The target is a Myb-like domain-containing protein from Alphaproteobacteria.

Target sequence: MRSRYGKWSEEELKQLAAIVAAGYTPFRAAAKFKRSIESCRSQARKMGVPFENLQTKRRNILAKCAAAEKALAR

Starting antibody Fv, with the heavy chain (HC) and light chain (LC) each numbered sequentially: VH: QVQLKQSGPGLVQPGGSLSITCTVSGFYLFVVEVHWVRQSPGKGLEWLGVIKSDGNTAYNTPFTSRLSINKDNSKSQVFFKMNSLQSNDTAIYYCARLGYGIYPALEYWGQGTLVTVSA VL: DIQMTQSPVILSVSPGERVSFSCRASQSISDKLHWYQQRTNGSPRLLIKYASILESGIPSRFSGSGSGTDFTLSINSVESEDIADYYCQQDYSSPWTFGAGTKLELK

Here is the predicted structure of the unmutated complex.
Amino acid sequence: MRSRYGKWSEEELKQLAAIVAAGYTPFRAAAKFKRSIESCRSQARKMGVPFENLQTKRRNILAKCAAAEKALAR
Amino acid sequence: QVQLKQSGPGLVQPGGSLSITCTVSGFYLFVVEVHWVRQSPGKGLEWLGVIKSDGNTAYNTPFTSRLSINKDNSKSQVFFKMNSLQSNDTAIYYCARLGYGIYPALEYWGQGTLVTVSA
Amino acid sequence: DIQMTQSPVILSVSPGERVSFSCRASQSISDKLHWYQQRTNGSPRLLIKYASILESGIPSRFSGSGSGTDFTLSINSVESEDIADYYCQQDYSSPWTFGAGTKLELK
Repeated sequence: MRSRYGKWSEEELKQLAAIVAAGYTPFRAAAKFKRSIESCRSQARKMGVPFENLQTKRRNILAKCAAAEKALAR
Repeated sequence: QVQLKQSGPGLVQPGGSLSITCTVSGFYLFVVEVHWVRQSPGKGLEWLGVIKSDGNTAYNTPFTSRLSINKDNSKSQVFFKMNSLQSNDTAIYYCARLGYGIYPALEYWGQGTLVTVSA
Repeated sequence: DIQMTQSPVILSVSPGERVSFSCRASQSISDKLHWYQQRTNGSPRLLIKYASILESGIPSRFSGSGSGTDFTLSINSVESEDIADYYCQQDYSSPWTFGAGTKLELK
């Protein structure tokens, strides 16, 4: 119960990893775990599954949109 | 920094067994999966199998009877074992980490382990 | 199994030229196509994932396009460090499969 500013339990770490994999924001993770946004970011980084930053998300979306537009123009 | 380091090269007699240890750092094995791929002159790059974050495995069909992948999450080690090697099993064997997020791909690769099967 | 066919076997170009690598899947693989570079004595290095997404740390001269069965990797201005073998790989269905590769060499 006291995990909000203590050690992360293995179950919490699995849930954090799942949140990152689903593409959710660190704000969503902070709300779920009752921990700071930076605590969630830092822990995800430590586990090797860092949250994707907004600039990278936008770049990836634009890359997929450009590819779709090129395919349609054929 | 994500790294996958593989145990060194092996010389195996026909019919023998191969064991490779992939030691990882910069990530936890209980949250991501590790794949194995080999590269040979005859068949090029060939996917062998995976150990998933939960410990479940899947193997490419030709290898199901002679391949075993295991891990120890606390030691950050993945263990690759293949039995009944023949000369066409001579290859460089790689471990590789699957990425996370909505666009996963094999992002990080070990340095490779050359395995030679000689008569 | 899904076969991945790469062409040509060898590309010879001059520095600064644009080059394109072709990869064709034996059936639709949607956008589940990834490109790797392998330098002599090196491990595969992920360049492009999901047909068009540039992997972090990869120079912007690399780009990818295509979906379904026909995919292209492009280098818009080849550099000497790009001398390598290039492979496509699908993960649409098990078993995951790779193309036979295209060798890039400089004239």

All structures and outcomes here come from computation, and none has been measured.

Trial 1 combines HC G26Q, Y100I, G101F and I102L, and ranks far worse than the starting design, our initial reference. In the reference, HC Tyr100 of CDR-H3 lies against target Val20, Val49 and Pro50 and hydrogen-bonds to the Pro50 backbone, while the other three residues only graze the target. The variant has no reliable pose, and no single mutation can be blamed.

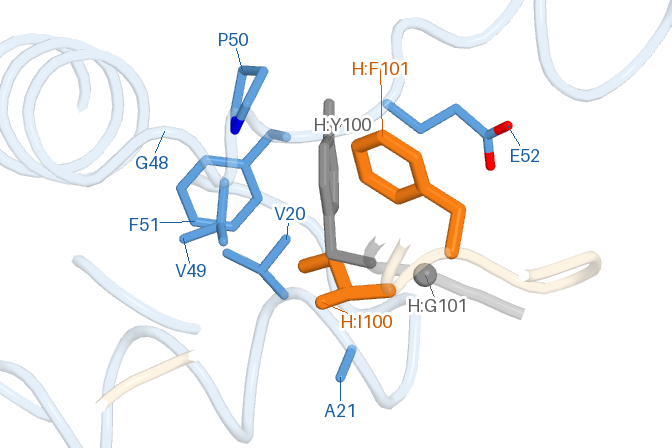
HC Y100I and G101F near target Val20, Ala21, Val49 and Pro50, with old side chains gray, new ones orange and target residues blue. Each close-up shows one of several predicted models, with close polar atoms joined by dashes; some don't hold up in repeat predictions, and the text doesn't count them.

Trial 2, with HC G26I, F27K, Y100H and G101R, is strongly disfavored by the calculation. The model cannot place this antibody with confidence. As before, HC Tyr100 is replaced along with two glycines, whose small size and backbone freedom may matter even where contact is light.

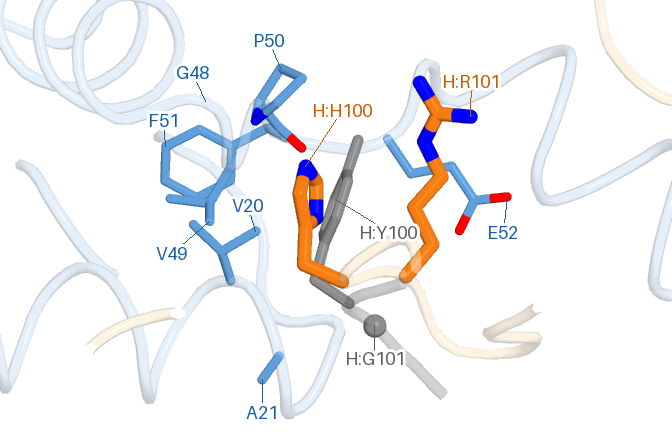
HC Y100H and G101R near target Val20, Ala21, Val49 and Pro50.

Trial 3 makes HC Y28R alone, and the variant is much less likely to bind, by the model. HC Tyr28, in CDR-H1, rests on target Leu13 and Met47 and forms a backbone-to-backbone hydrogen bond with Met47. Arginine could keep that bond in principle, yet the pose becomes uncertain. This suggests that the ring matters, covering a hydrophobic patch that suits a charged side chain poorly.

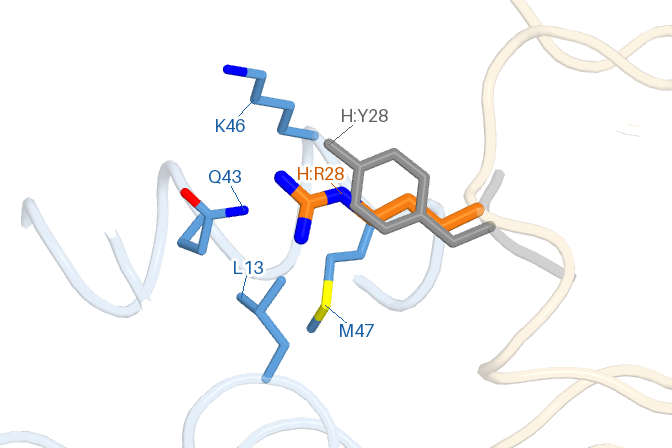
HC Y28R, overlaid on the reference pose, with target Leu13, Lys46 and Met47.

In trial 4, HC G101E is predicted to be very harmful. HC Gly101 skims target Val20 and Ala21, and glutamate leaves no dependable pose. A charge may be unwelcome beside these nonpolar residues, or the loop may need glycine's flexibility.

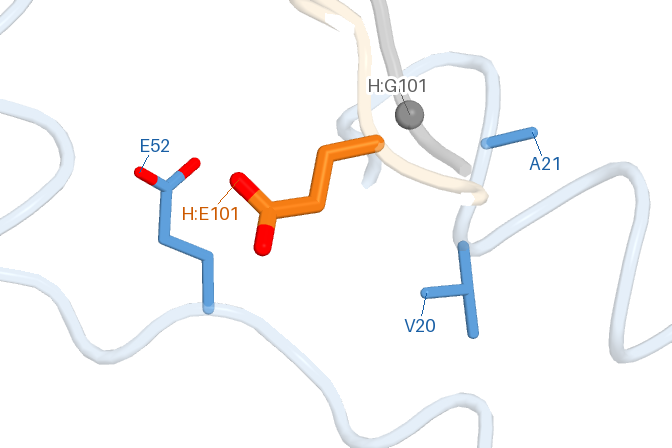
HC G101E with target Val20, Ala21 and Glu52.

Trial 5 pairs HC Y100V with L106F and ranks better, becoming the reference. HC Val100 gives up the tyrosine's packing and hydrogen bond at target Pro50, keeps Val20 and Val49, and adds Ala21. A compact hydrophobic group plausibly fits this surface well, although the pairing leaves the credit open. HC residue 106 makes no steady target contact in either form.

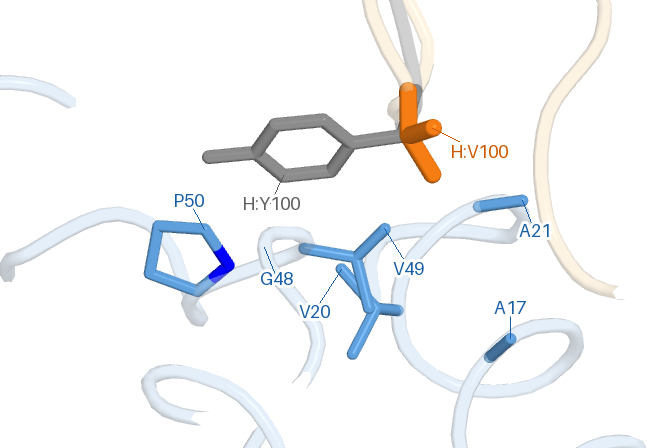
HC Y100V with target Val20, Ala21, Val49 and Pro50.

Trial 6 tests HC F30H, which the calculation strongly disfavors. HC Phe30, in CDR-H1, lies along a target helix against Glu10, Leu13 and Lys14. With histidine, no convincing complex emerges. The more polar ring is probably a poor partner for the leucine and the hydrocarbon stems of its charged neighbors.

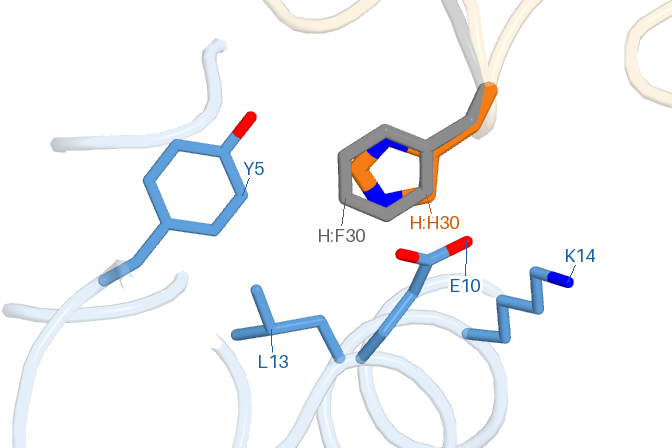
HC F30H, overlaid on the reference pose, with target Glu10, Leu13 and Lys14.

In trial 7, LC S52T is predicted to be helpful and is carried forward. LC Ser52, in CDR-L2, only brushes target Ala63, Lys64 and Ala67, whereas threonine settles against Ala67. Its extra methyl group seems to fill a little space beside the helix while the hydroxyl is retained.

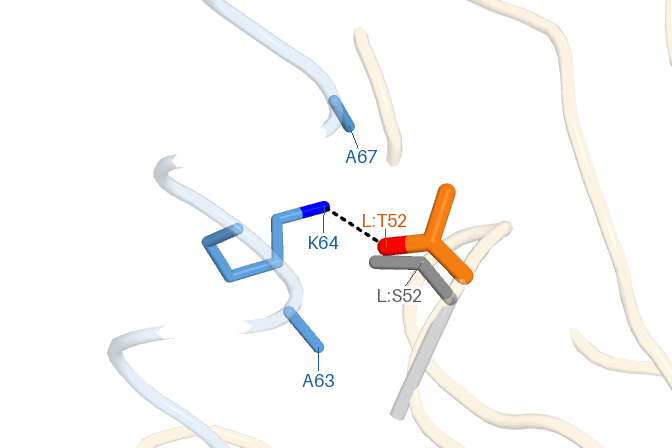
LC S52T with target Ala63, Lys64 and Ala67.

Trial 8 is the reversion HC V100Y, and it ranks worse. Tyrosine keeps the valine's contacts with target Val20 and Val49, adds Ala17 and Ala21, and hydrogen-bonds to the Ala17 backbone. However, HC Val31 loses its packing on target Met47, so the large ring may disturb the neighboring loop's fit. This isolates the preference for valine and shows that a residue can touch more of the target without improving the design.

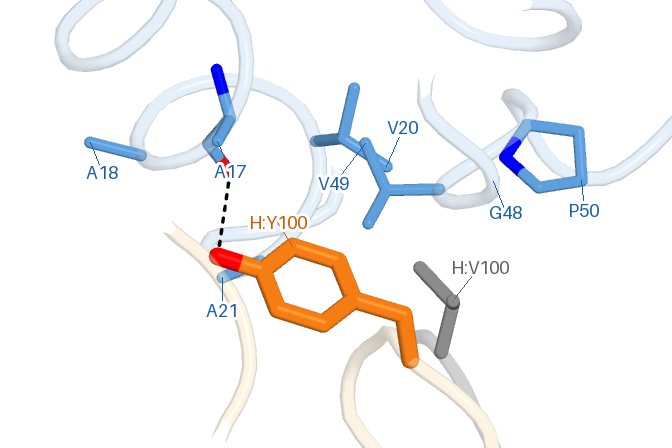
HC V100Y with target Ala17, Val20, Ala21 and Val49.

With HC I102K, trial 9 is less likely to bind, by the model. HC Ile102 leans on target Ala22, but lysine finds no steady partner, and HC Val100 also loses target Val20. This alanine-rich helix end apparently suits a nonpolar neighbor better than a flexible cation.

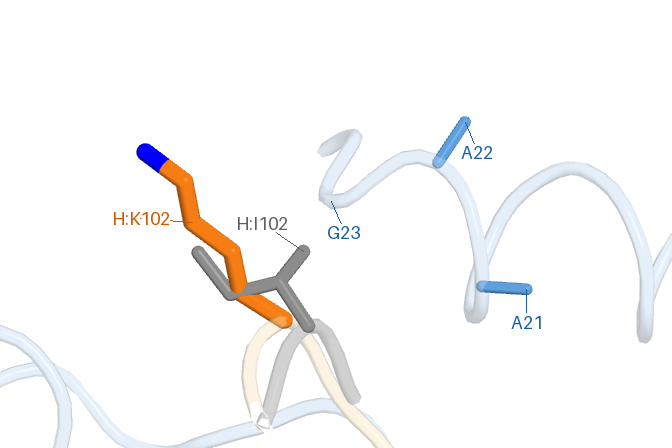
HC I102K with target Ala21, Ala22 and Gly23.

Trial 10 introduces HC F30L, which is favored by the calculation and joins the reference. Leucine meets the same target residues as phenylalanine: Glu10, Leu13 and Lys14. Nearby, HC Tyr28 gains packing on target Lys46 and HC Val31 on Leu13, although HC Val100 loses Val20. Taken with the histidine result, this suggests that the position needs hydrophobicity more than a ring, and that a smaller group lets CDR-H1 sit closer.

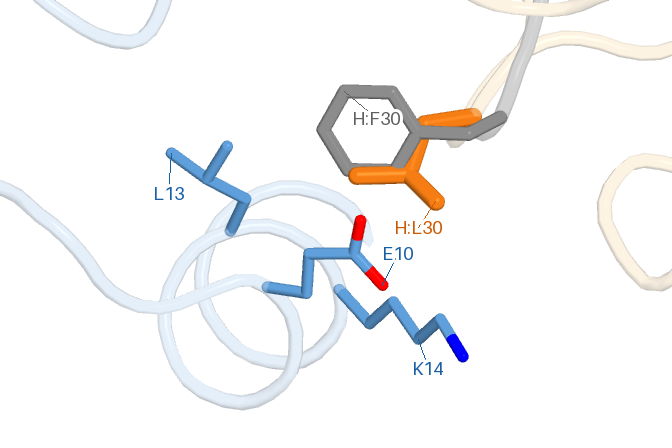
HC F30L with target Glu10, Leu13 and Lys14.

Trial 11 combines HC F27N, V31M and G101F with LC D31E, and ranks far worse. In the reference, HC Phe27 covers target Gly48, HC Val31 nestles among Leu13, Lys14, Ala17 and Met47, and LC Asp31 forms a salt bridge with Lys64. All are altered together with HC Gly101, so the loss of a credible pose has several possible causes.

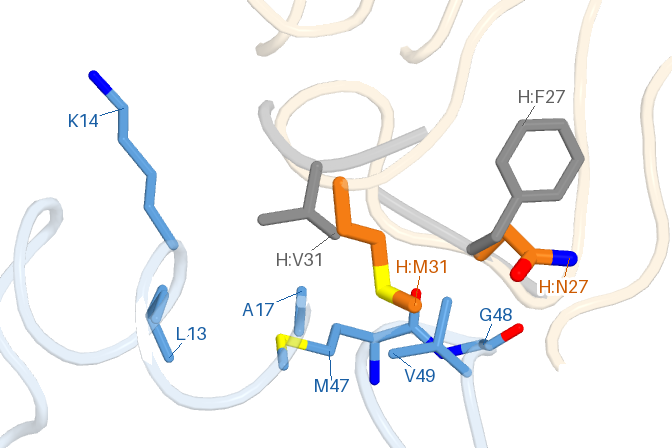
HC V31M and F27N, overlaid on the reference pose, with target Leu13, Ala17, Met47 and Gly48.

Trial 12 brings together HC R97F, I102P and Y103K with LC T52I, a set predicted to be very harmful. Phenylalanine cannot reproduce the hydrogen bond from HC Arg97 to the target Gly48 backbone. Replacing HC Tyr103, which rests on target Asn60 and Lys64, could also put two lysines side by side. Either might contribute, but the modelled pose is too uncertain to tell.

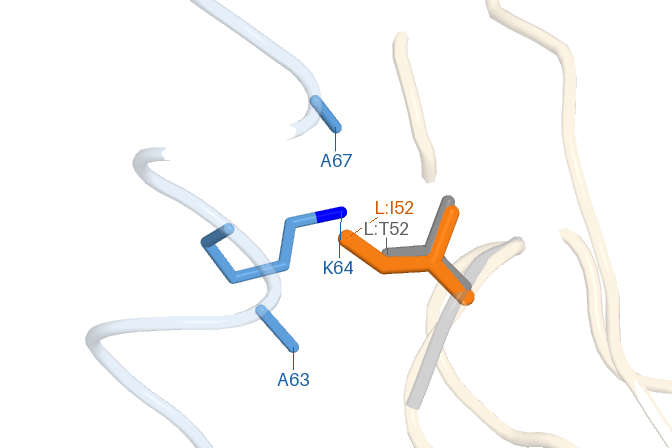
LC T52I, overlaid on the reference pose, with target Ala63, Lys64 and Ala67.

In trial 13, HC F27W makes the antibody much less likely to bind, by the model. HC Phe27 lies against Gly48 in a target loop, and tryptophan yields no trustworthy placement. The larger ring may not fit so close to the target backbone, or it may distort CDR-H1.

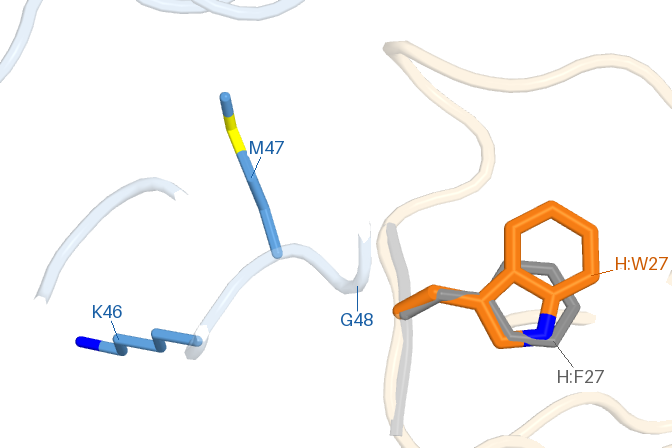
HC F27W with target Lys46, Met47 and Gly48.

Trial 14, comprising HC G26R, V100L and Y103N with LC T52S, is heavily disfavored by the calculation. It enlarges the valine that touches target Val49, removes the ring beside Asn60 and Lys64, undoes the favored threonine and replaces a glycine near Lys46. With no secure pose, these effects cannot be separated.

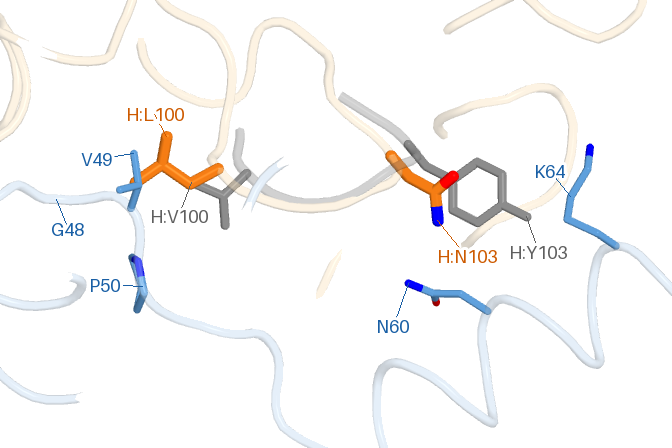
HC V100L and Y103N, overlaid on the reference pose, with target Val49, Asn60 and Lys64.

In trial 15, LC Y92L is predicted to be harmless, ranking about level with the reference, which stays unchanged. Neither residue at this CDR-L3 position touches the target consistently. A backbone hydrogen bond appears between LC Leu54 and target Arg59, without evident benefit.

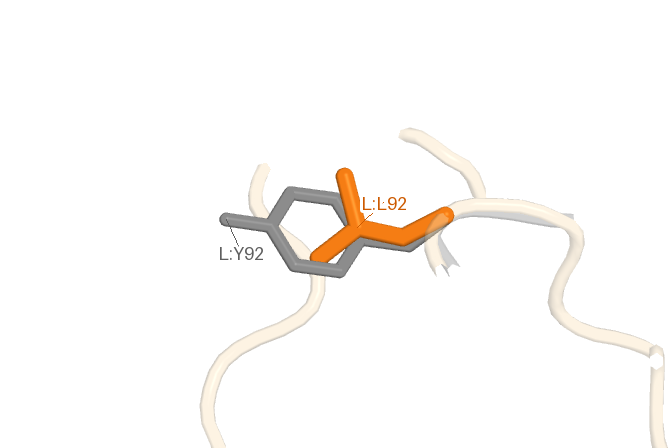
LC Y92L, with no target residue close enough to draw.

Trial 16 reverts HC F106L and ranks about the same, so the reference again stands. Neither side chain holds a target contact. Elsewhere, HC Val100 gains target Ala21 and LC Leu54 bonds to Arg59, while HC Val31 loses Leu13 and HC Tyr103 loses Asn60. The neutral result supports valine as the useful mutation in trial 5.

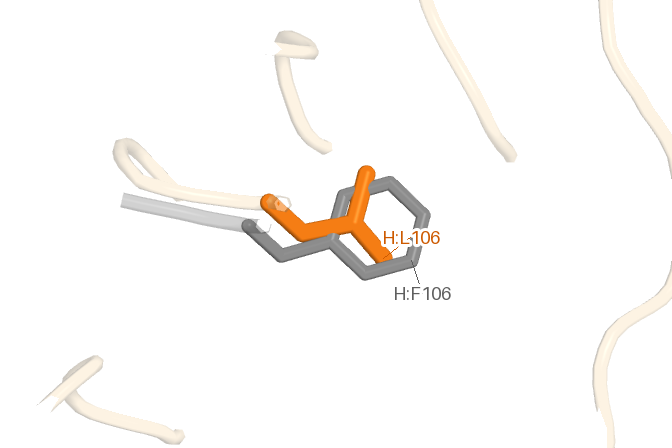
HC F106L, with no target residue close enough to draw.

Trial 17 combines HC E33N and F106L with LC A51V and Y92L, and is favored by the calculation, becoming the reference. None of these positions contacts the target steadily, before or after. LC Thr52 now packs against target Ala63 and hydrogen-bonds to its backbone, while HC Val100 gains Ala21. HC Val31 and Tyr103 lose target Leu13 and Asn60, respectively. Since HC F106L and LC Y92L are each neutral alone, the gain may arise indirectly from the other two mutations or from the combination, but the contacts do not settle this.

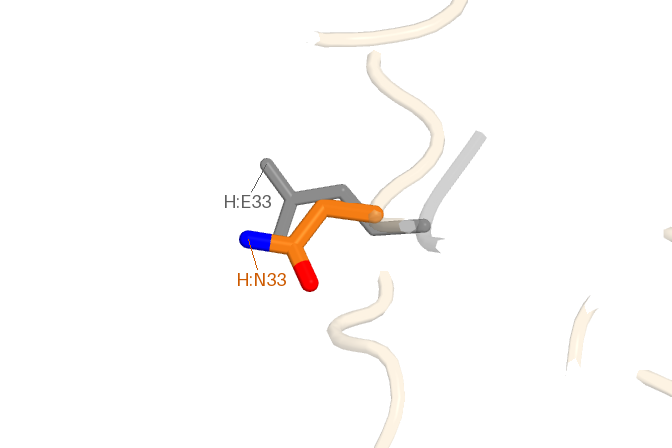
HC E33N, with no target residue close enough to draw.

This design is the best overall, ranking far better than the start with a confidently predicted interface. It carries HC F30L, E33N and Y100V and LC A51V, S52T and Y92L.

Final sequence: VH: QVQLKQSGPGLVQPGGSLSITCTVSGFYLLVVNVHWVRQSPGKGLEWLGVIKSDGNTAYNTPFTSRLSINKDNSKSQVFFKMNSLQSNDTAIYYCARLGVGIYPALEYWGQGTLVTVSA VL: DIQMTQSPVILSVSPGERVSFSCRASQSISDKLHWYQQRTNGSPRLLIKYVTILESGIPSRFSGSGSGTDFTLSINSVESEDIADYYCQQDLSSPWTFGAGTKLELK

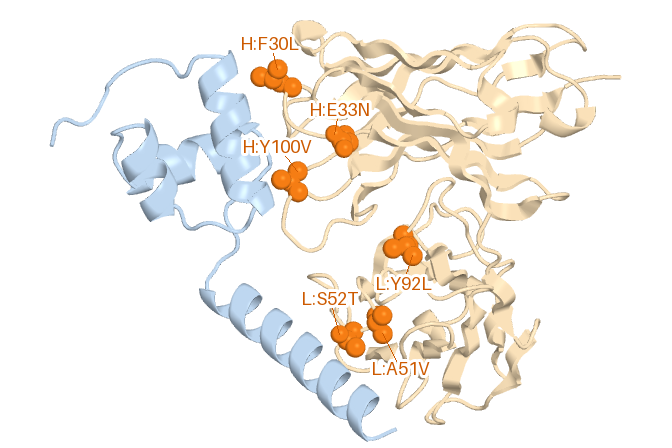
The final complex, with the target pale blue, the binder pale orange and side chains that differ from the start shown as orange spheres.

For this target, the predictions favor closely fitted hydrophobic side chains on the heavy chain. In CDR-H1, these are Phe27 against target Gly48, Tyr28 over Leu13, Lys46 and Met47, and Leu30 along Glu10, Leu13 and Lys14. In CDR-H3, they favor compact Val100 against target Ala21 and Val49, followed by Gly101 and nonpolar Ile102. On the light chain, they favor a small hydroxyl-bearing threonine at position 52 beside target Ala63.

The best model also retains contacts never tested singly: HC Val31 on target Ala17, Met47 and Val49, HC Arg97 bonded to the Gly48 backbone, and a cluster around target Lys64. There, LC Asp31 supplies the opposite charge, LC Tyr50 a backbone hydrogen bond, and LC Ile53 and HC Tyr103 the packing.

The predictions argue against the charged residues tried at HC 28, 101 and 102, polar histidine at HC 30, and the extra bulk of tryptophan at HC 27 or tyrosine at HC 100. They also disfavor every attempt here to change several contacting residues at once.